# Tuning a nanobody against an outer membrane beta-barrel

The target is an outer membrane beta-barrel protein from Comamonadaceae: MKKSLIGLALACAAVVAQADAPTLRFFGSVGYAVGGDPVLSGTWLPSGEPWNLRAGRGGTLALGGDVRLSDRFAIQGSMGYHRDSIDGADANFVFSRVPLELLGFYSVTEQFRLGLGARKSQSAKMQGGGTYEGLHKAYESSTGAVGEAQYLFGAPSKSDRQPVIGMYLRYVNESFKAKDASWDTRKRDGSHVALGLMFYY

The starting binder is a nanobody (VHH): QLQLVESGGGLVQPGGSLRLSCEASGFDFESLRPGWYRQAPGKQRELVAFINNLGQAIYADSVKGRFTISRDNAKNTVYLQMNSLRPEDTAIYYCAAIDVRNGEAKGYWGKGTPVTVSS

Predicted complex (target, then binder):
């Protein structure tokens, strides 16, 4: 076990040492996701209209770093925030988490990158407000997988520190299980597709 | 058997008072979110008052300052104290409760208790 981790660390160091000078860029992203199981379903009173709060739906944002290791390869790490919300006249609900991600990217062209990686979400939870004030349920997240395609507007350069704007399309495979088994024993699929914009600095 | 049973309705003169009660059975009352709705003839059912399991209350604008909702967890009962009653408060008053468990927020209704405010 430890020999494998040391070997991986040495291989990563050797790749960096043999590449062109690494280029570190910070990035941010915003996007919207669709997917996942309901984590809470109900109906509005008095109308009876249904609603649901989903594990994979809603707005996303992230901040992180991107290290270009060569003309073709980059590693990207990030911390994000992903939430779905339902807002009514007298109540609201939120399902949220803080994903930590590590992705590797291969540049098919100067503008088009494909990435794969893993994520582990922290602080996954459901919260209610208004007439549902006091509803709070914590969730354990799976280690998830991420596939992402990016299109970058403009060609980033090693010598050019201009901001780069792009868009992404990604698939995330992840699941959630409530920490309190008396609340819900079922595993909730949180897998989703997201589309968004990204900004490299 | 999950039930909400209202009582305390009746006929009262304008300016008078009534106290409605709703006894809940078959629920875990301390986690239940009960409230009162009303339906006047020819109108849609509307929220009157709601109290969450933390004791925080929400009131319709038309009843603020006149109506008070409260709960007694030992008796599994929610109350609506209605003061300074007006003819426009005439309606059937329904106890409702939201029970949140197993990933669902389910609403339950009582049968209703009529309140008439008339001279």

The target's site has three main parts: the stretch from V39 to P46 together with W51, a loop from G130 to L135, and the region from W183 to R188. The nanobody's third binding loop, CDR3, reaches all three and forms backbone hydrogen bonds with target S41. CDR1 and CDR2 meet the G130 loop, while framework residues cover target L45 and P46.

All structures and binding effects here are computed, not measured. Numbering runs sequentially along each chain, without an antibody scheme. Each step modifies the current lead, the best design so far.

## 1. A105L

Judge the A105L variant: does predicted binding drop?

Result: Yes, it drops sharply.

In CDR3, A105 rests against target W51 and Y132 while its backbone bonds to S41. Leucine keeps these contacts and adds target L40 and F93. Extra contact does not ensure a better fit: the space beside this backbone pairing probably suits a small side chain. Alanine stays.

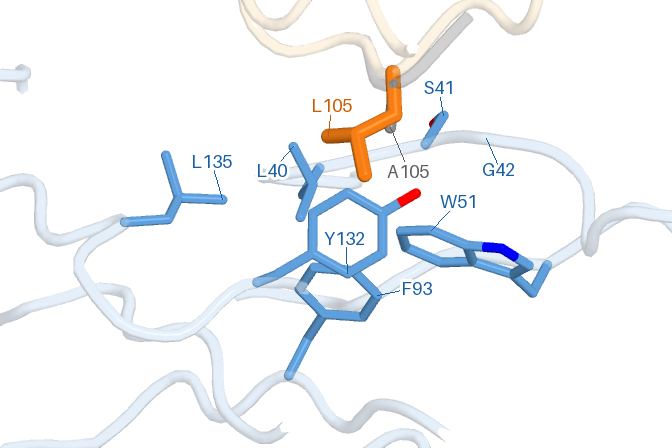
A105L near target S41, W51 and Y132, with the old side chain gray, the new one orange and target residues blue. The close-ups each come from a single predicted structure, whose polar contacts are dashed; some don't hold up in repeat predictions, and the text doesn't count them.

## 2. N102D

How does N102D affect the thermodynamic favourability of binding?

Result: It is essentially unaffected in the prediction.

The backbone of CDR3's N102 hydrogen-bonds to target W183 and R186. Aspartate, similar in shape but negatively charged, keeps only the R186 bond. It brings no net benefit and is not kept.

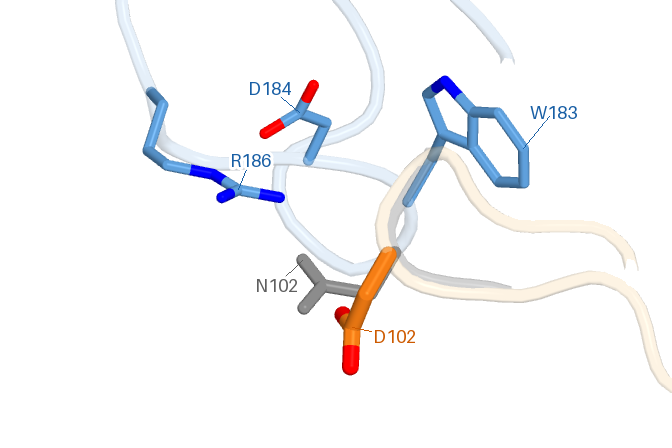
N102D beside target W183, D184 and R186.

## 3. I98W

Does the I98W variant hold the target more tightly?

Result: Seemingly not; its modelled grip loosens greatly.

I98 in CDR3 sits against target L45 and Y132. Tryptophan also reaches target T43, W44 and W51, but binder V100 loses target L135 and binder A105 loses target Y132. The large ring may wedge its neighbours away, and isoleucine is retained.

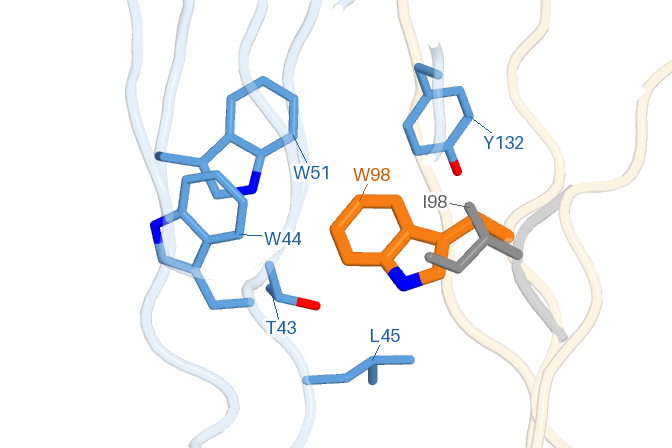
I98W among target T43, W44, L45, W51 and Y132.

## 4. L54H and G103L

Could L54H with G103L cost the binder some grip?

Result: Yes, the predicted grip loosens severely.

In the current lead, CDR2's L54 touches target G134, and CDR3's G103 pairs its backbone with target S41. The variant cannot be placed reliably on the target, so its contacts are unknown. Leucine may crowd the backbone pairing, but either mutation could be responsible. Both are discarded.

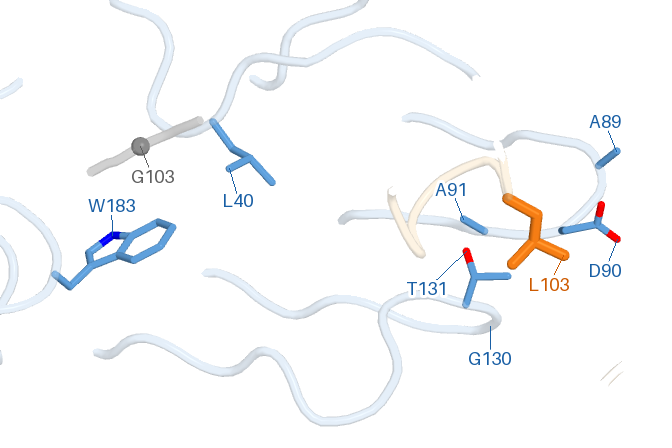
G103L overlaid on the earlier design's pose, near target L40, D90, T131 and W183.

## 5. G107I

With G107I in place, does predicted binding drop?

Result: Yes, it drops.

G107 in CDR3 only grazes target L45, and isoleucine does no more. Packing shifts elsewhere: despite some new contacts, binder I98, V100 and A105 lose target L45, L135 and Y132, respectively. The branched hydrophobic side chain seems to unsettle its neighbours without finding a partner, and it is not adopted.

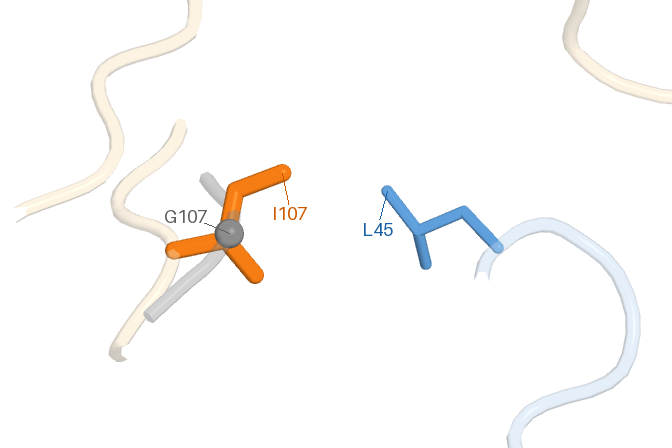
G107I next to target L45.

## 6. R101T and E104T

What do R101T and E104T do to the favourability of binding?

Result: It is predicted to stay about the same.

These CDR3 positions skim the target before and after, 101 at W183 and 104 around L40 and S41. Binder N102 loses its backbone bond to target W183, at little apparent cost. The charged pair looks peripheral, and the current lead stands.

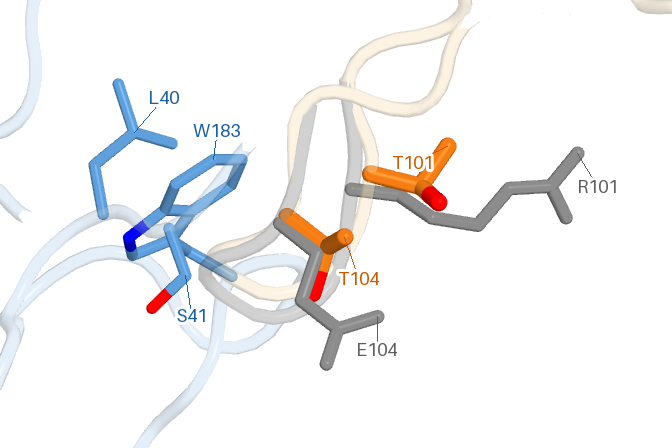
R101T and E104T near target L40, S41 and W183.

## 7. N52R and G103A

Does the variant with N52R and G103A hold on more tightly?

Result: Seemingly not; its computed grip loosens.

In CDR2, arginine turns N52's faint contacts into packing against target G130 and T131 and a salt bridge with E133. Binder A103 keeps the bond to target S41 and meets W183 and D184, while binder N102 loses its W183 bond. That loss was tolerated in steps 2 and 6, so the contacts do not explain the decline. Neither mutation is kept.

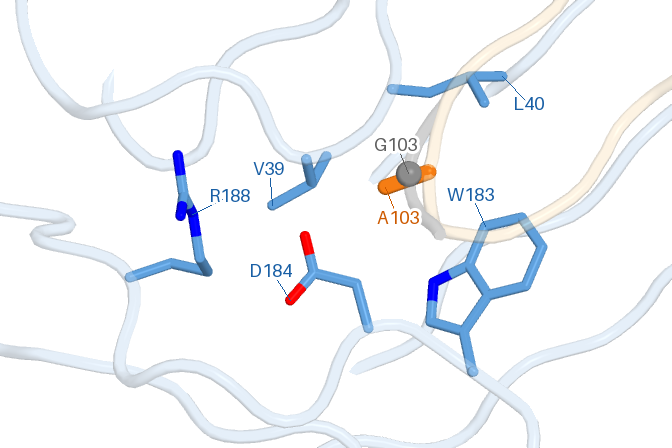
G103A near target V39, L40, W183 and D184.

## 8. R33G and Q56H

Could R33G and Q56H weaken the binder's hold?

Result: Yes, the modelled hold weakens.

R33 in CDR1 lies against target Y132, whereas glycine makes no lasting contact. Binder V100 and A105 also lose target L135 and Y132. Position 56 in CDR2 merely brushes target E133 either way, so losing the arginine is the likelier cause, though it is not tested alone. Both mutations are dropped.

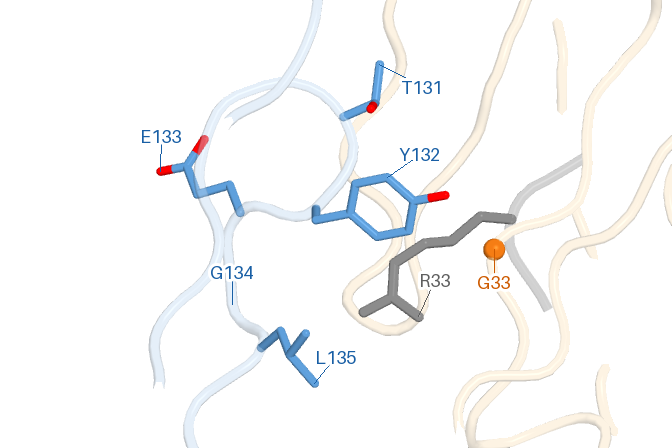
R33G beside the target loop from T131 to L135.

## 9. G107N

Judge the G107N variant: does predicted binding drop?

Result: No, it climbs.

Where glycine hardly reached target L45, asparagine packs against it and hydrogen-bonds to both the backbone and side chain of target T43. Binder R33 also gains a bond to the backbone of target E133. Since isoleucine fared worse here, the benefit probably comes from the polar amide more than from added size. This variant becomes the current lead.

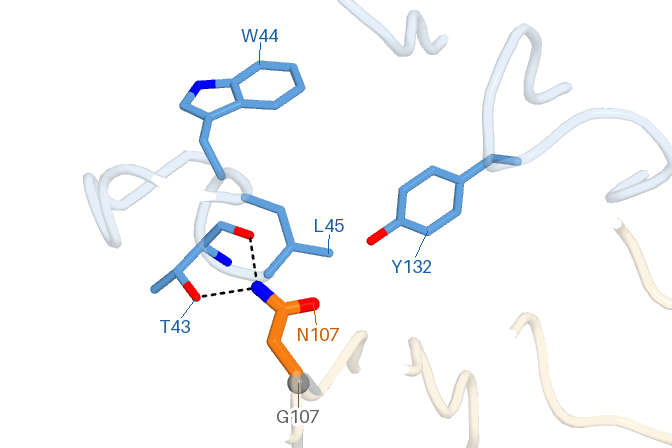
G107N with target T43, W44, L45 and Y132.

## 10. I58N and V100W

How do I58N and V100W affect the favourability of binding?

Result: It goes down steeply in the prediction.

I58 in CDR2 covers target G130 and T131, and asparagine gives up both. In CDR3, W100 keeps valine's contacts with target Y132 and W183 and adds L40, F93 and L135, but binder A105 loses Y132. Lost CDR2 packing, CDR3 crowding or both could be to blame. The pair is set aside.

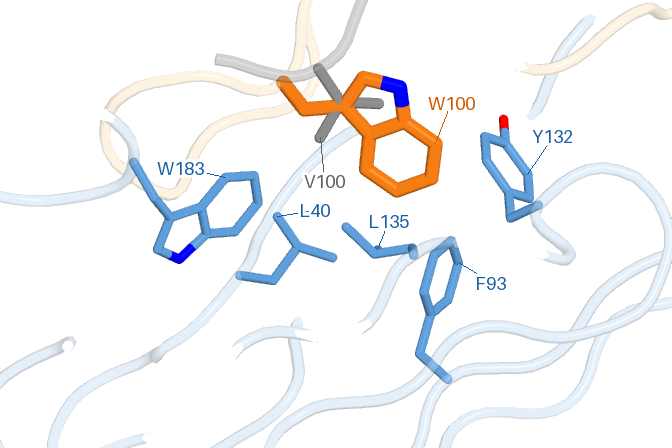
V100W among target L40, F93, Y132, L135 and W183.

## 11. V100I and N102E

Do V100I and N102E give a tighter hold on the target?

Result: Seemingly yes; predicted binding improves.

Binder I100 touches target Y132 and W183 as valine did, with slightly more hydrophobic bulk. Binder E102 trades the bonds to target W183 and R186 for bonds to T185 and R188, and packs against D184 and T185. Its longer reach may outweigh the nearby negative charge of D184. Framework Y37 and L47 also gain contacts with target D90 and T131. Both mutations join the current lead, their separate contributions unknown.

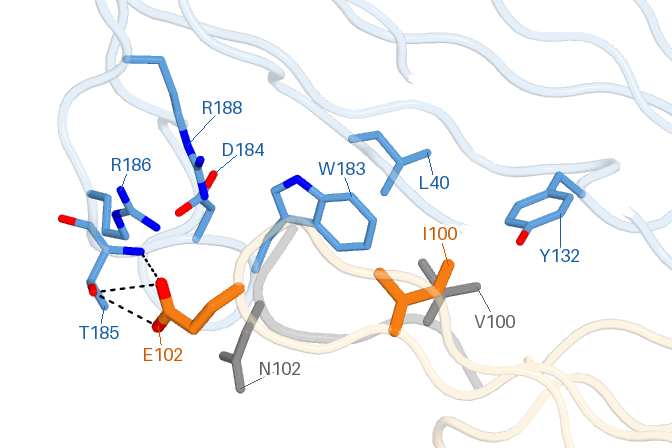
V100I and N102E with target Y132, W183, D184, T185 and R188.

## 12. G55S

Could G55S cost the binder some of its grip?

Result: No, the predicted grip stays about as before.

Neither glycine nor serine at this CDR2 position makes a consistent target contact. The added hydroxyl appears to have no partner across the interface, so the current lead keeps glycine.

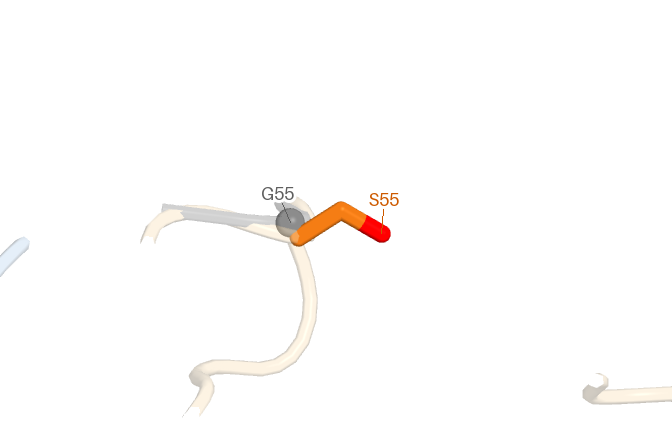
G55S, with no target residue near enough to be drawn.

## 13. G103P

With G103P in place, does predicted binding drop?

Result: Yes, it drops sharply.

Binder G103 pairs its backbone with target S41, and the proline variant has no dependable binding pose. Proline lacks a backbone amide hydrogen and restricts the chain's shape, either of which could disrupt that pairing. Glycine stays.

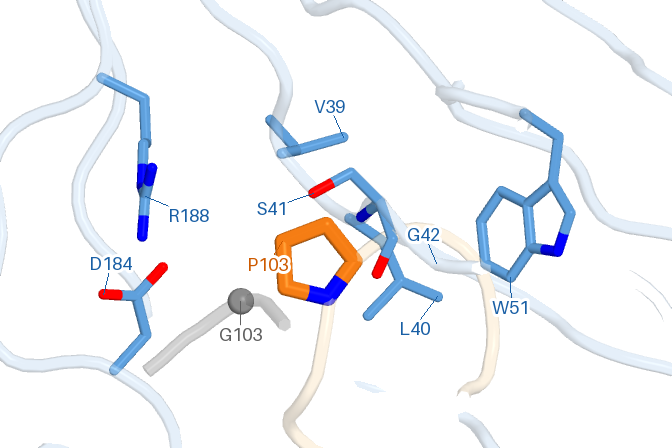
G103P overlaid on the earlier design's pose, near target V39, L40, S41 and G42.

## 14. R33S and I58L

What happens to the favourability of binding with R33S and I58L?

Result: It is predicted to fall a long way.

Serine loses binder R33's packing against target Y132 and its bond to the E133 backbone. Binder L58 keeps target T131 but lets go of G130 and E133. The whole pose shifts, and binder Y37, L47 and A105 lose contacts too. Serine may be too short to anchor the target loop, though the effects are not separated here. The current lead is unchanged.

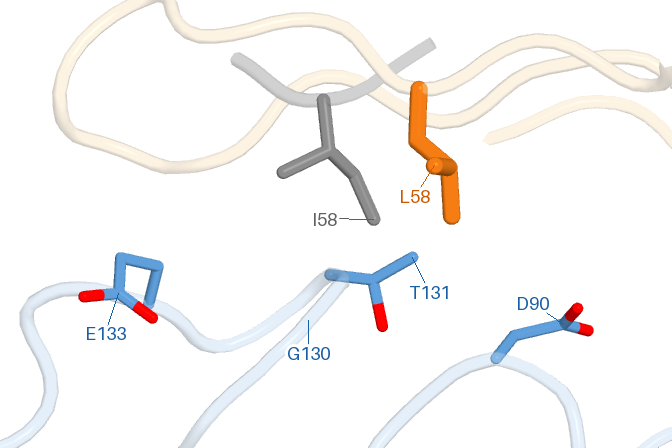
I58L near target D90, G130, T131 and E133.

## 15. P34L and I58L

Does the variant with P34L and I58L hold on more tightly?

Result: Seemingly yes; its modelled grip tightens.

Binder L58 rests against target G130 and T131, giving up isoleucine's E133 contact. Position 34 in CDR1 makes no stable target contact before or after, but its neighbour R33 gains a bond to the backbone of target T131. Replacing proline may let R33 settle better, although neither mutation can be credited alone. Both are carried forward, and the contrast with step 14 casts further suspicion on R33S.

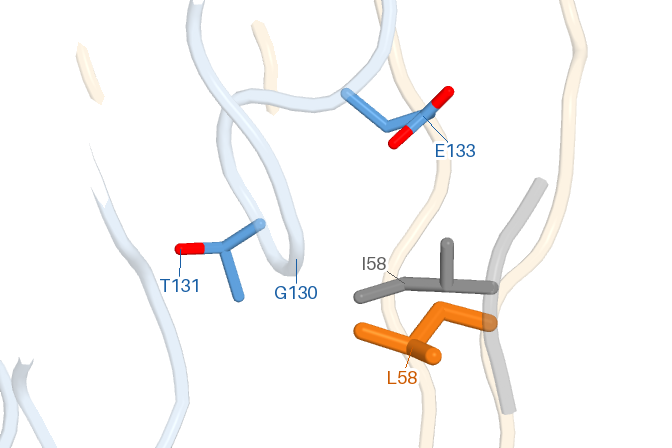
I58L beside target G130, T131 and E133.

## 16. R33K and F50Y

Could R33K and F50Y cost the binder some grip?

Result: Yes, the predicted grip loosens greatly.

Binder R33 bonds to the backbone of target T131, Y132 and E133. Lysine keeps the charge and Y132 packing but none of those bonds, plausibly because it lacks arginine's broad, forked tip. In CDR2, Y50 keeps target T131 but loses L45, and binder N52 and L58 lose contacts too. Either mutation may contribute, and neither is kept.

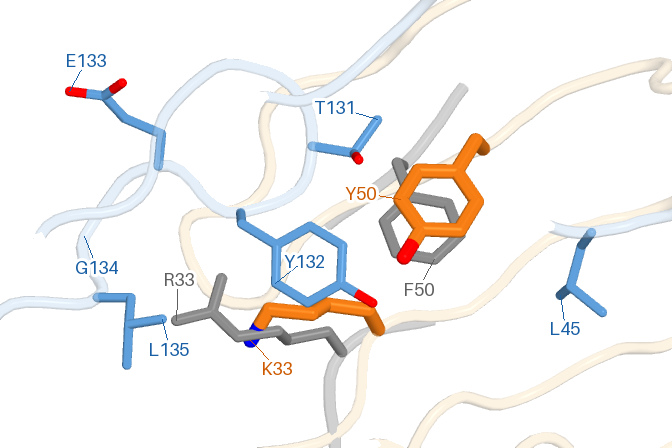
R33K and F50Y with target L45, T131, Y132 and E133.

## What this target wants

The best design comes from step 15 and carries P34L, I58L, V100I, N102E and G107N. It is predicted to bind far better than the start, with a confidently modelled interface.

Its sequence is: QLQLVESGGGLVQPGGSLRLSCEASGFDFESLRLGWYRQAPGKQRELVAFINNLGQALYADSVKGRFTISRDNAKNTVYLQMNSLRPEDTAIYYCAAIDIREGEAKNYWGKGTPVTVSS

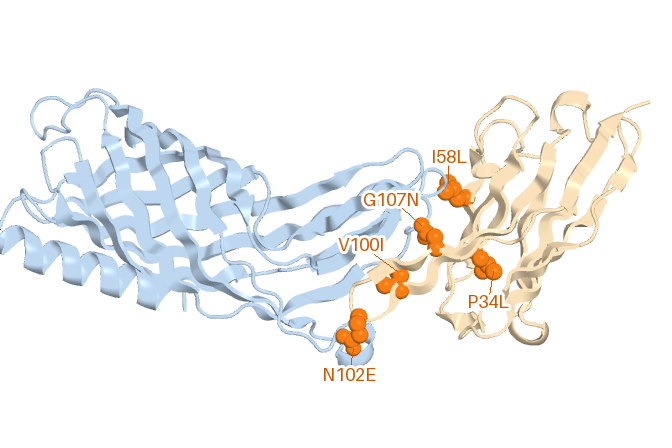
The final complex, with the target pale blue, the binder pale orange and side chains that differ from the start as orange spheres.

Along the target's strand, the predictions favour small binder residues, G103 and A105, whose backbones pair with target S41, plus a polar N107 to bond with target T43. On the target's T131 to E133 backbone, they favour hydrogen bonds from binder R33 and N52, with L58 packing nearby and L34 possibly helping indirectly.

Medium hydrophobic side chains at binder 98 and 100 suit target Y132 and its neighbours, and binder E102, favoured together with I100, reaches target T185 and R188. Binder Y37, R45 and W109 cover the target's L45 and P46 patch, while L47 and F50 meet target T131.

The predictions argue against tryptophan at binder 98, proline at 103, leucine at 105 and isoleucine at 107. Every pair that replaces R33 or G103 also fares worse, as does the one combining N58 and W100. Preserving the close fit around target S41 and Y132 appears to matter more than adding contacts with bulkier side chains.